The target, a DUF4440 domain-containing protein from Chitinophaga: MQSQHENQAIEKLLSDFAATLNAANIGIISSFFSEDAVFMPDGFRILKAADLKNTGNGYLQRSHFQIGFTIKEAEISLPYAFVRASAEAKLTDAATQQLITQQSRDFFVLRKDKEDWKIFRYMFNHVKLK

The starting design, an 82-residue minibinder: NRNARIALRIFEDVVDELGASSSEVMDIMFDLKNIKNATPEQLIAYLEKQLKEAKKNGEKEAYEVLKKAIKKLKKEFKKQSQ

Predicted structure:
């Protein structure tokens, strides 16, 4: 009942996050993250909340970035949630103009700040499926 | 591949050297991270395109980072071809 409500809120957070990336609306992407958040993308420098506020939408637009998350497991221990997901992203390579499909294992630690779930820690690594 | 990894590392080194933090610089780093199979020529062409756009748009910080990174990368690719 309470856990079902929180699971639905978590699903909505990740869905809205993906939709915002897919719309290349980087101006509001930082609002999905807590002010003390840390983002650790595969093979890239660590990004903190301040870095996310300064990120432009040029990359998302140029690459036609599209991503979808599939939640595999969500474990809620208020005020935290631990979410294991997979993602598939499609994008255009900026140098070759070829379409790339990337698959990843994604791990989120969410924290409920007041009434809203926020991304507190997010890390992913690219995987080769099959 | 290895070419893209070299380009990203050189670009990041210049970013850090110059203390660059603009959104345009970050966007270029994301582009480089996601380049998979480019030749040295394709990588240089991509960066020179971004340099031209930075000049056109008055993006002075990105222009300076790109200018220095391209010079270093051309030198690096010439060294590898010998």
């Amino acid at each position: 009942m309470q856990s079902q409500h929180e699971n639905q809120a978590i699903e909505k957070l990740l869905s809205d996050f993906a939709a915002t990336l897919n719309a290349a609306n980087i101006g509001i992407i930082s609002s999905f993250f807590s002010e003390d958040a840390v983002f650790m993308p595969d093979g890239f420098r660590i990004l903190k909340a301040a870095d996310l506020k300064n990120t432009g939408n040029g990359y998302l637009q140029r690459s036609h970035f599209q991503i979808g998350f599939t939640i595999k497991e969500a474990e809620i221990s208020l005020p935290y949630a631990f979410v294991r997901a997979s993602a598939e992203a499609k994008l255009t390579d900026a140098a070759t103009q070829q379409l790339i499909t990337q698959q990843s294992r994604d791990f989120f630690v969410l924290r409920k700040d007041k009434e809203d779930w926020k991304i507190f820690r997010y890390m992913f690594n690219h995987v080769k499926l099959k | 591949n290895r070419n893209a990894r070299i380009a990203l590392r050189i670009f990041e080194d210049v970013v850090d050297e110059l203390g660059a933090s603009s959104s345009e610089v970050m966007d270029i780093m994301f582009d480089l991270k996601n380049i998979k199979n480019a030749t040295p020529e394709q990588l240089i062409a991509y960066l020179e395109k971004q340099l031209k756009e930075a000049k056109k748009n008055g993006e002075k910080e990105a222009y300076e980072v790109l200018k220095k990174a391209i010079k270093k990368l051309k030198k690096e690719f010439k060294k590898q071809s010998q």

The site on the target combines a loop carrying Phe44 and Arg45, the stretch from Asn54 to Arg62, and a turn from Asp93 to Thr96 with its flanking strands. The binder's first helix offers Glu12 and Asp16 to Arg45, its second helix lies across Phe44 and Tyr59, and the following loop and third helix meet the turn. All structures and binding effects described here are model predictions, not experimental findings. Each candidate is built on and compared with the template, the leading design at that point.

The first candidate is K33N. Lys33, in the binder's second helix, touches the target's Gly43 and Phe44 and forms a salt bridge and a backbone hydrogen bond with Asp42. Once K33N is made, the predicted interaction is strengthened, and this becomes the template. Asn33 keeps the hydrogen bond and the Phe44 contact, while the binder's Arg5 gains a hydrogen bond to the Gly43 backbone. A shorter, neutral side chain may let Arg5 approach, offsetting the lost salt bridge.

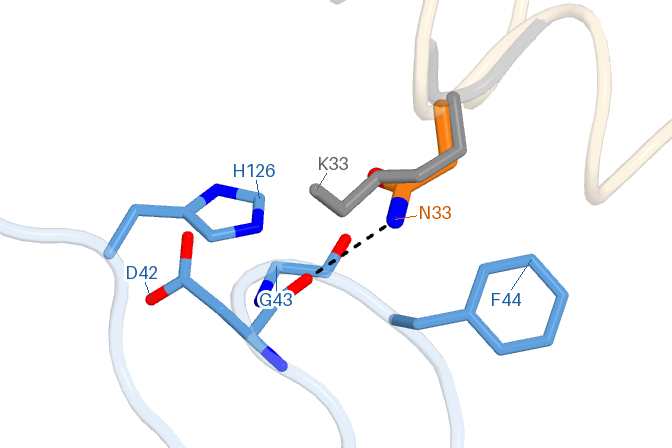
K33N near the target's Asp42, Gly43 and Phe44, with the old side chain gray, the new one orange and target residues blue. Only one of the repeated predictions is pictured each time, with dashes for its possible hydrogen bonds; some don't hold up in repeat predictions, and the text doesn't count them.

Next comes L8F+I35A+K36Q. The binder's Leu8 touches Phe44, Ile35 lies against Asp93, Ala94 and Ala95, and Lys36 meets Ile100 and Gln102 while its backbone hydrogen-bonds to Asp93. The combination is predicted to strengthen binding, and all three substitutions are carried forward. Phe8 still meets Phe44, Ala35 only grazes Asp93, and Gln36 keeps the backbone bond and the Ile100 contact. These sparser contacts do not explain the gain, and no single substitution can be credited.

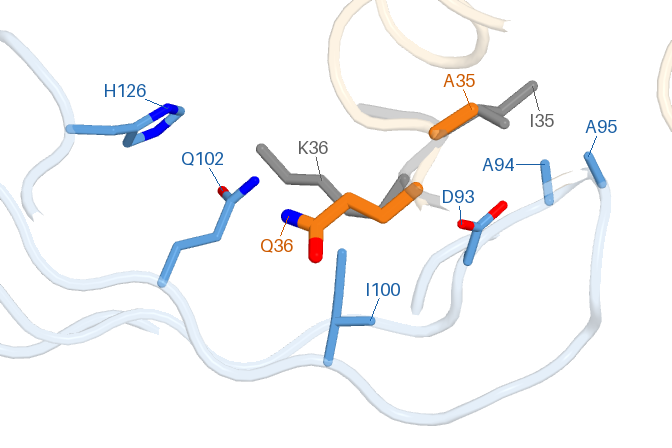
K36Q and I35A beside the target's Asp93, Ala94, Ala95, Ile100 and Gln102.

D31E lengthens a second-helix acid that pairs with the target's Arg62 and touches Ala94. The variant is predicted to be about as able to bind as the template, which stays. Glu31 preserves both contacts and reaches Tyr59, suggesting that the salt bridge tolerates either side-chain length.

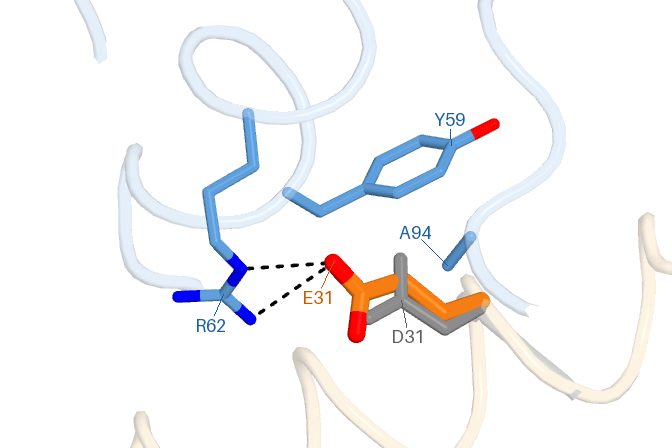
D31E with the target's Tyr59, Arg62 and Ala94.

Q42H alters the third helix, where Gln42 just brushes the target's Ala95 and Thr96. With Q42H, the modelled hold on the target is essentially unchanged, and Gln42 is retained. The histidine ring rests more fully against both residues, but contact at this edge apparently adds little.

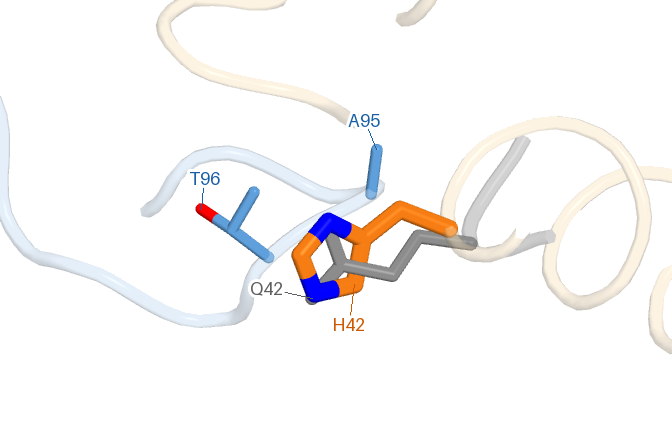
Q42H beside the target's Ala95 and Thr96.

D27L+D31L+N34T changes three polar residues along the second helix. Asp27 hydrogen-bonds to the target backbone at Gly56, Gly58 and Tyr59, Asp31 pairs with Arg62, and Asn34 hydrogen-bonds to Tyr59 and Gln102. The binder is predicted to hold the target far less firmly, and the candidate is set aside. It cannot be placed reliably on the target, so its contacts are unknown. Leucine can neither accept hydrogen bonds nor balance a charge, a plausible cause, although the three effects cannot be separated.

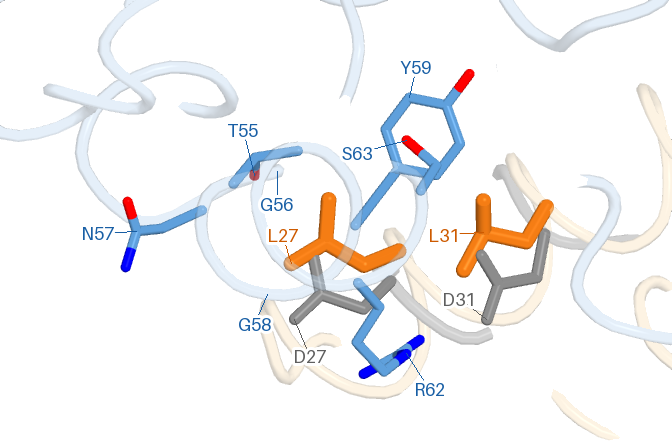
D27L and D31L, laid onto the earlier design's pose, near the target's Gly56, Gly58, Tyr59 and Arg62.

Q42L puts a hydrocarbon in place of the glutamine that skims the target's Ala95 and Thr96. Once it is made, the predicted interaction is about the same, and the template stands. Leu42 leans on Thr96. With amide, ring and aliphatic side chains faring alike, this position seems permissive.

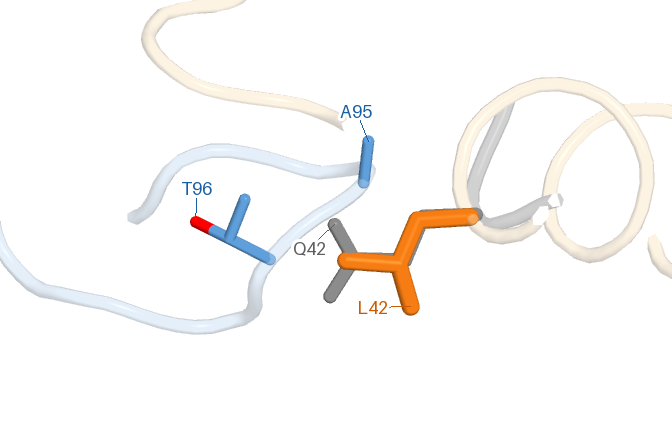
Q42L beside the target's Ala95 and Thr96.

D27H+A35L+Y46F replaces the backbone-binding Asp27, the Ala35 that grazes Asp93, and the third helix's Tyr46, which rests on the target's Ala94 and Ala95. The set is predicted to weaken binding greatly and is dropped. His27 keeps only the hydrogen bond to Tyr59, while Leu35 and Phe46 both touch the two alanines. A ring may fit poorly against the glycine-rich backbone, but the added bulk at 35 or the missing hydroxyl at 46 could also be responsible.

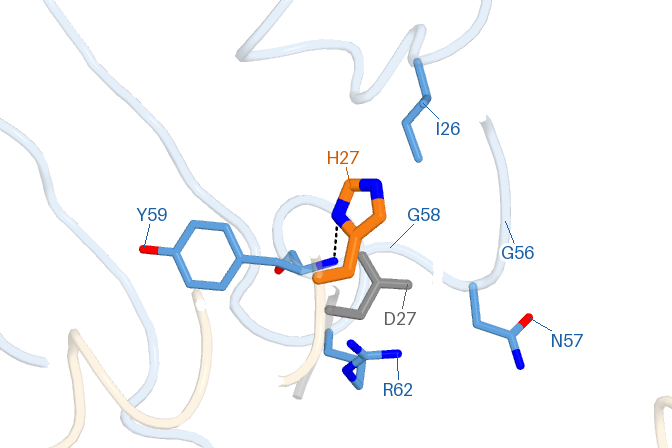
D27H near the target's Gly56, Asn57, Gly58, Tyr59 and Arg62.

In M29V+F30R+N37D, the binder's Met29 starts against Phe44 and Arg45, Phe30 sits among Phe44, Thr55, Gly56 and Tyr59, and Asn37 lightly touches Thr96. The variant is predicted to be much less able to bind and is not kept. Val29 no longer reaches Arg45, Arg30 hydrogen-bonds to Thr55, and Asp37 hovers near Asp93 and Thr96. The binder's Met26 also loses Phe44 and Thr55. Placing a charge between aromatic rings while thinning the surrounding packing is a likely cost, though no substitution is tested alone.

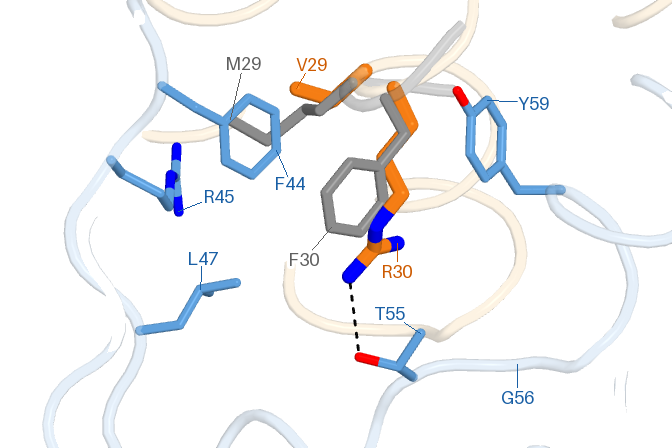
F30R and M29V with the target's Phe44, Arg45, Leu47, Thr55, Gly56 and Tyr59.

Y46A removes the ring that lies over the target's Ala94 and Ala95. With Y46A, the computed hold loosens sharply, so Tyr46 stays. Ala46 touches only Ala95. This single substitution shows that the tyrosine matters to the prediction, probably because a large side chain is needed to cover such small residues, and perhaps because it also supports the binder's fold.

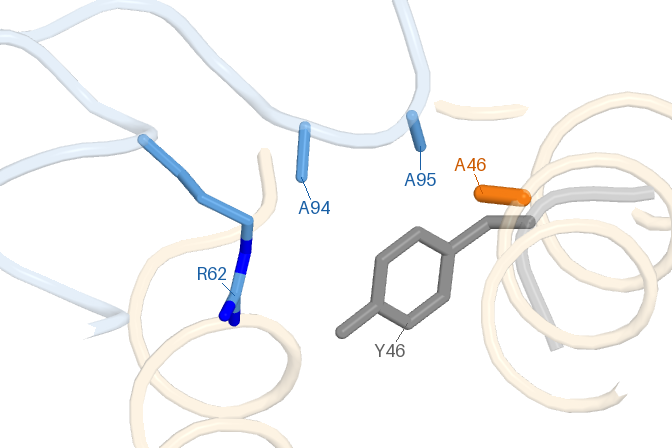
Y46A near the target's Arg62, Ala94 and Ala95.

F8Y+D27N+Q36R changes the binder's contacts with Phe44, the Gly56 to Tyr59 backbone, and Ile100, respectively. The binder is predicted to hold the target about as firmly, leaving the template in place. Tyr8 adds a hydrogen bond to the Arg45 backbone, Arg36 adds one to the target's His126, and the binder's Glu24 pairs with Arg62. Asn27, like His27 earlier, hydrogen-bonds only to Tyr59, so losing the other backbone bonds need not be costly. Either a compact polar residue suffices or the new contacts compensate.

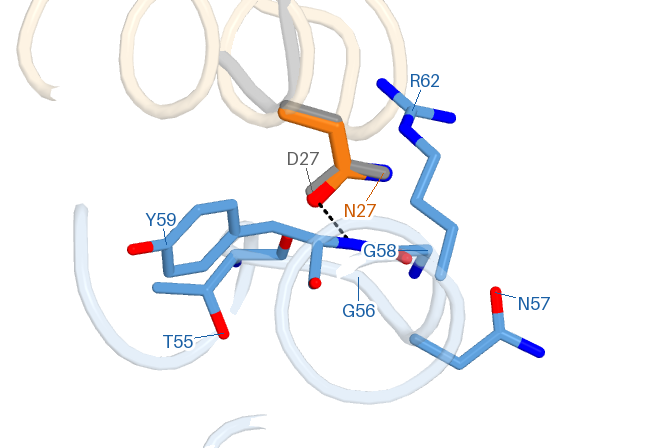
D27N near the target's Gly56, Gly58, Tyr59 and Arg62.

F30M exchanges the ring nestled among the target's Phe44, Thr55, Gly56 and Tyr59 for a flexible chain. Once F30M is made, the modelled interaction is roughly preserved, and the template is unchanged. Met30 touches the same residues, and Glu24 again pairs with Arg62. This hollow appears to accept a sizeable nonpolar group whether or not it is aromatic.

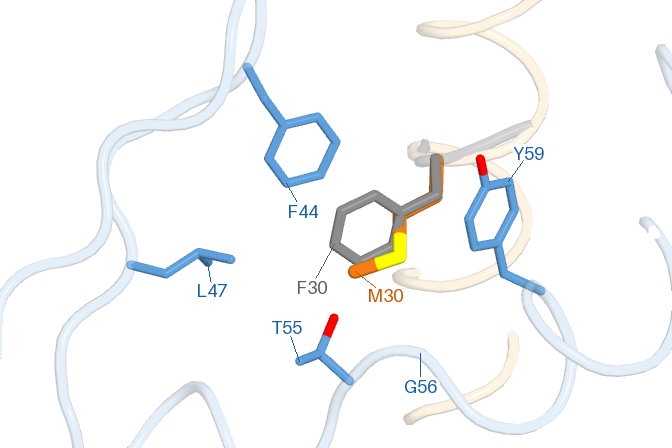
F30M among the target's Phe44, Leu47, Thr55, Gly56 and Tyr59.

F30M+N34S+A35S joins that substitution to two serines. Asn34 hydrogen-bonds to the target's Tyr59 and Gln102 and touches Leu91, while Ala35 grazes Asp93. The combination is predicted to strengthen binding and becomes the template. Met30 keeps the contacts of Phe30, Ser34 rests on Tyr59 without the former hydrogen bonds, and Ser35 gains a hydrogen bond to Asp93. Since F30M alone makes little difference, the serines probably contribute, perhaps by fitting closely and giving the target's acid a hydroxyl partner.

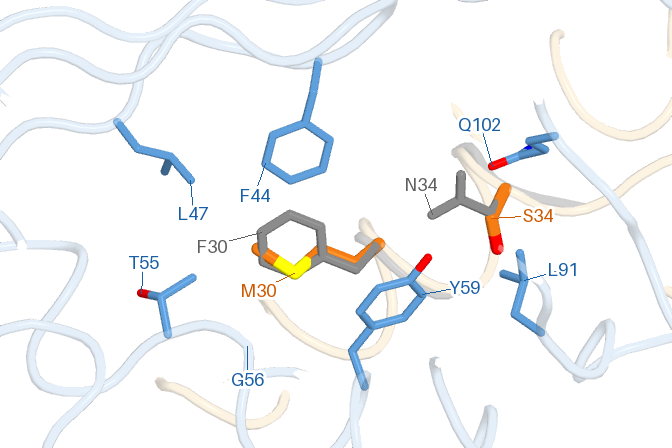
F30M and N34S with the target's Phe44, Thr55, Tyr59, Leu91 and Gln102.

D31S+S34L+L43R replaces the acid paired with Arg62, the serine against Tyr59, and a third-helix leucine that brushes Ala95. The variant is predicted to be far less able to bind and is discarded. Ser31 loses the salt bridge, Leu34 meets Tyr59 and Leu91, and Arg43 finds no lasting partner on the target. The missing charge pair is a reasonable suspect, given that glutamate preserves both it and predicted binding, but crowding at 34 or a disturbed third helix could contribute.

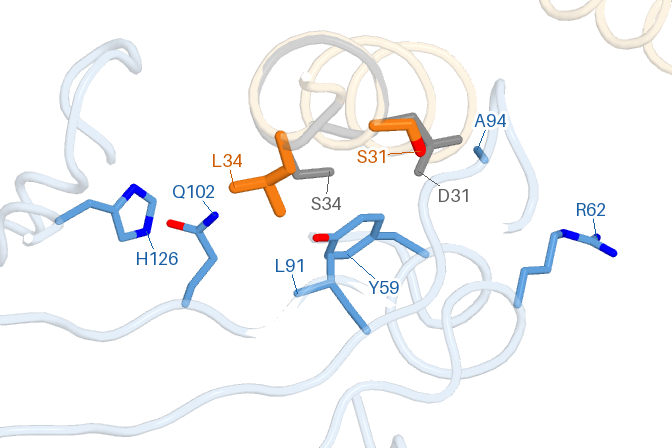
S34L and D31S near the target's Tyr59, Arg62, Leu91 and Ala94.

I28K+S35D+Q36F involves Ile28, which skims the target's Arg62, and the two loop residues that hydrogen-bond to Asp93, Ser35 and Gln36. With these substitutions, the predicted hold loosens greatly, and the template stands. The binder shifts on the target. Lys28 and Asp35 make no consistent contact, and Phe36 touches Asp93 without the backbone bond. Like-charge repulsion may be involved, since an acid is placed near Asp93 and a base near Arg62.

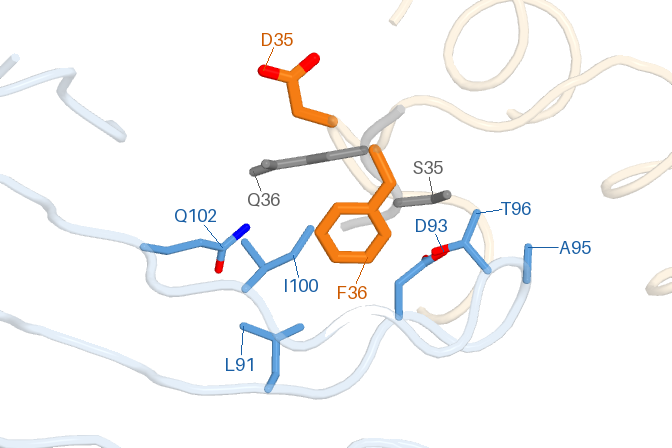
Q36F and S35D near the target's Asp93, Ala95, Thr96 and Ile100.

F8L restores the original leucine where Phe8 meets the target's Phe44. The binder is predicted to hold the target about as firmly, and Phe8 is retained. Leu8 merely grazes Gly43, while the binder's Met26 picks up Leu47. The ring contact thus seems dispensable, hinting that the earlier gain from L8F+I35A+K36Q owes more to its loop substitutions.

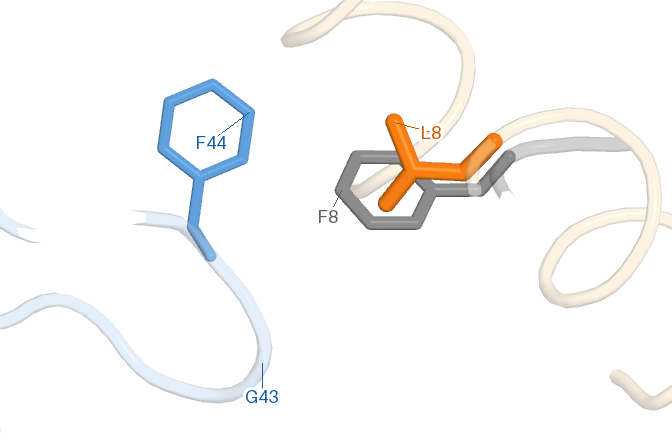
F8L beside the target's Gly43 and Phe44.

S23D changes a second-helix serine in slight contact with the target's Asn54. Once it is made, the computed interaction stays about level, and Ser23 remains. Asp23 meets Asn54 more fully, but the binder's Asp27 loses Gly56, so a small gain and a small loss may cancel.

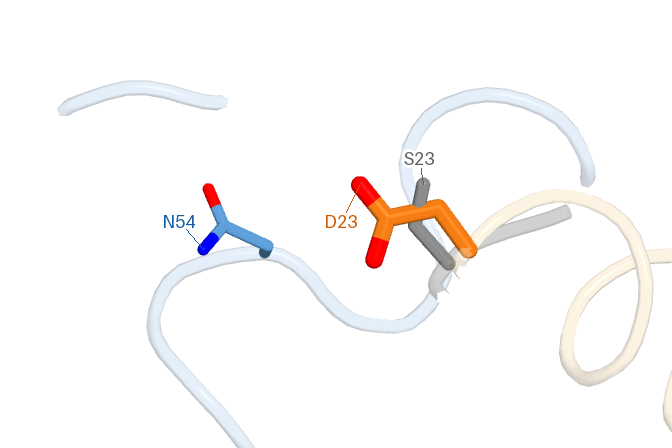
S23D beside the target's Asn54.

F8L+E12K+A38L alters Phe8 against the target's Phe44, Glu12 in its salt bridge with Arg45, and Ala38 at the fringe of Ala95 and Thr96. The set is predicted to weaken binding greatly and is not adopted. Leu8 grazes Gly43, Leu38 touches Ala95, and Lys12 has no stable target contact. The binder's Met29 also loses Arg45, and Arg5 loses Gly43. Because F8L alone is tolerated, the charge reversal facing Arg45 is the likeliest cause, although A38L is not excluded.

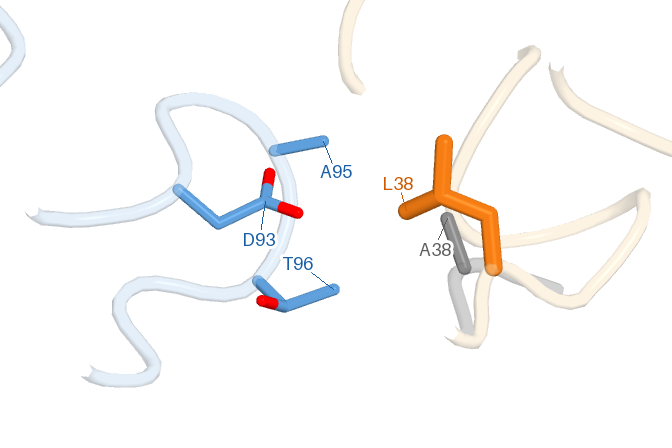
A38L near the target's Asp93, Ala95 and Thr96.

The best design overall is the template produced by F30M+N34S+A35S. Relative to the start it carries L8F+F30M+K33N+N34S+A35S+K36Q, counting through the intermediate alanine at 35, which is isoleucine in the original. It is predicted to bind far better, with a confidently modelled interface.

Its sequence: NRNARIAFRIFEDVVDELGASSSEVMDIMMDLNSSQNATPEQLIAYLEKQLKEAKKNGEKEAYEVLKKAIKKLKKEFKKQSQ

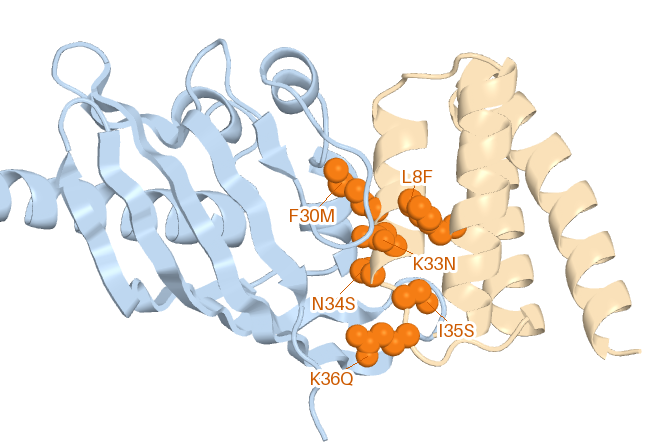
The whole final complex, with the target pale blue, the binder pale orange and side chains that differ from the start as orange spheres.

Against this target, the predictions favor a nonpolar center bordered by matched polar groups. The binder's Met26, Met29 and a methionine or phenylalanine at 30 cover the surface around the target's Phe44, with position 30 extending to Tyr59. Acids at binder positions 12 and 16 face Arg45, either acid at 31 faces Arg62, and a compact polar residue at 27, aspartate in the best design, meets the backbone from Gly56 to Tyr59. Asparagine is preferred to lysine at 33. Serines at 34 and 35 are favored as a pair, with Ser35 and the backbone of residue 36 engaging Asp93, and Tyr46 supplies the bulk over Ala94 and Ala95. Binder positions 8, 23 and 42 accept the alternatives tried with little predicted effect.

The clearest change to avoid is shrinking Tyr46 to alanine. Evidence from combined substitutions also argues against a charge at 30, leucine or histidine at 27, loss of the acid at 31, and like charges facing the target's Arg45, Arg62 or Asp93.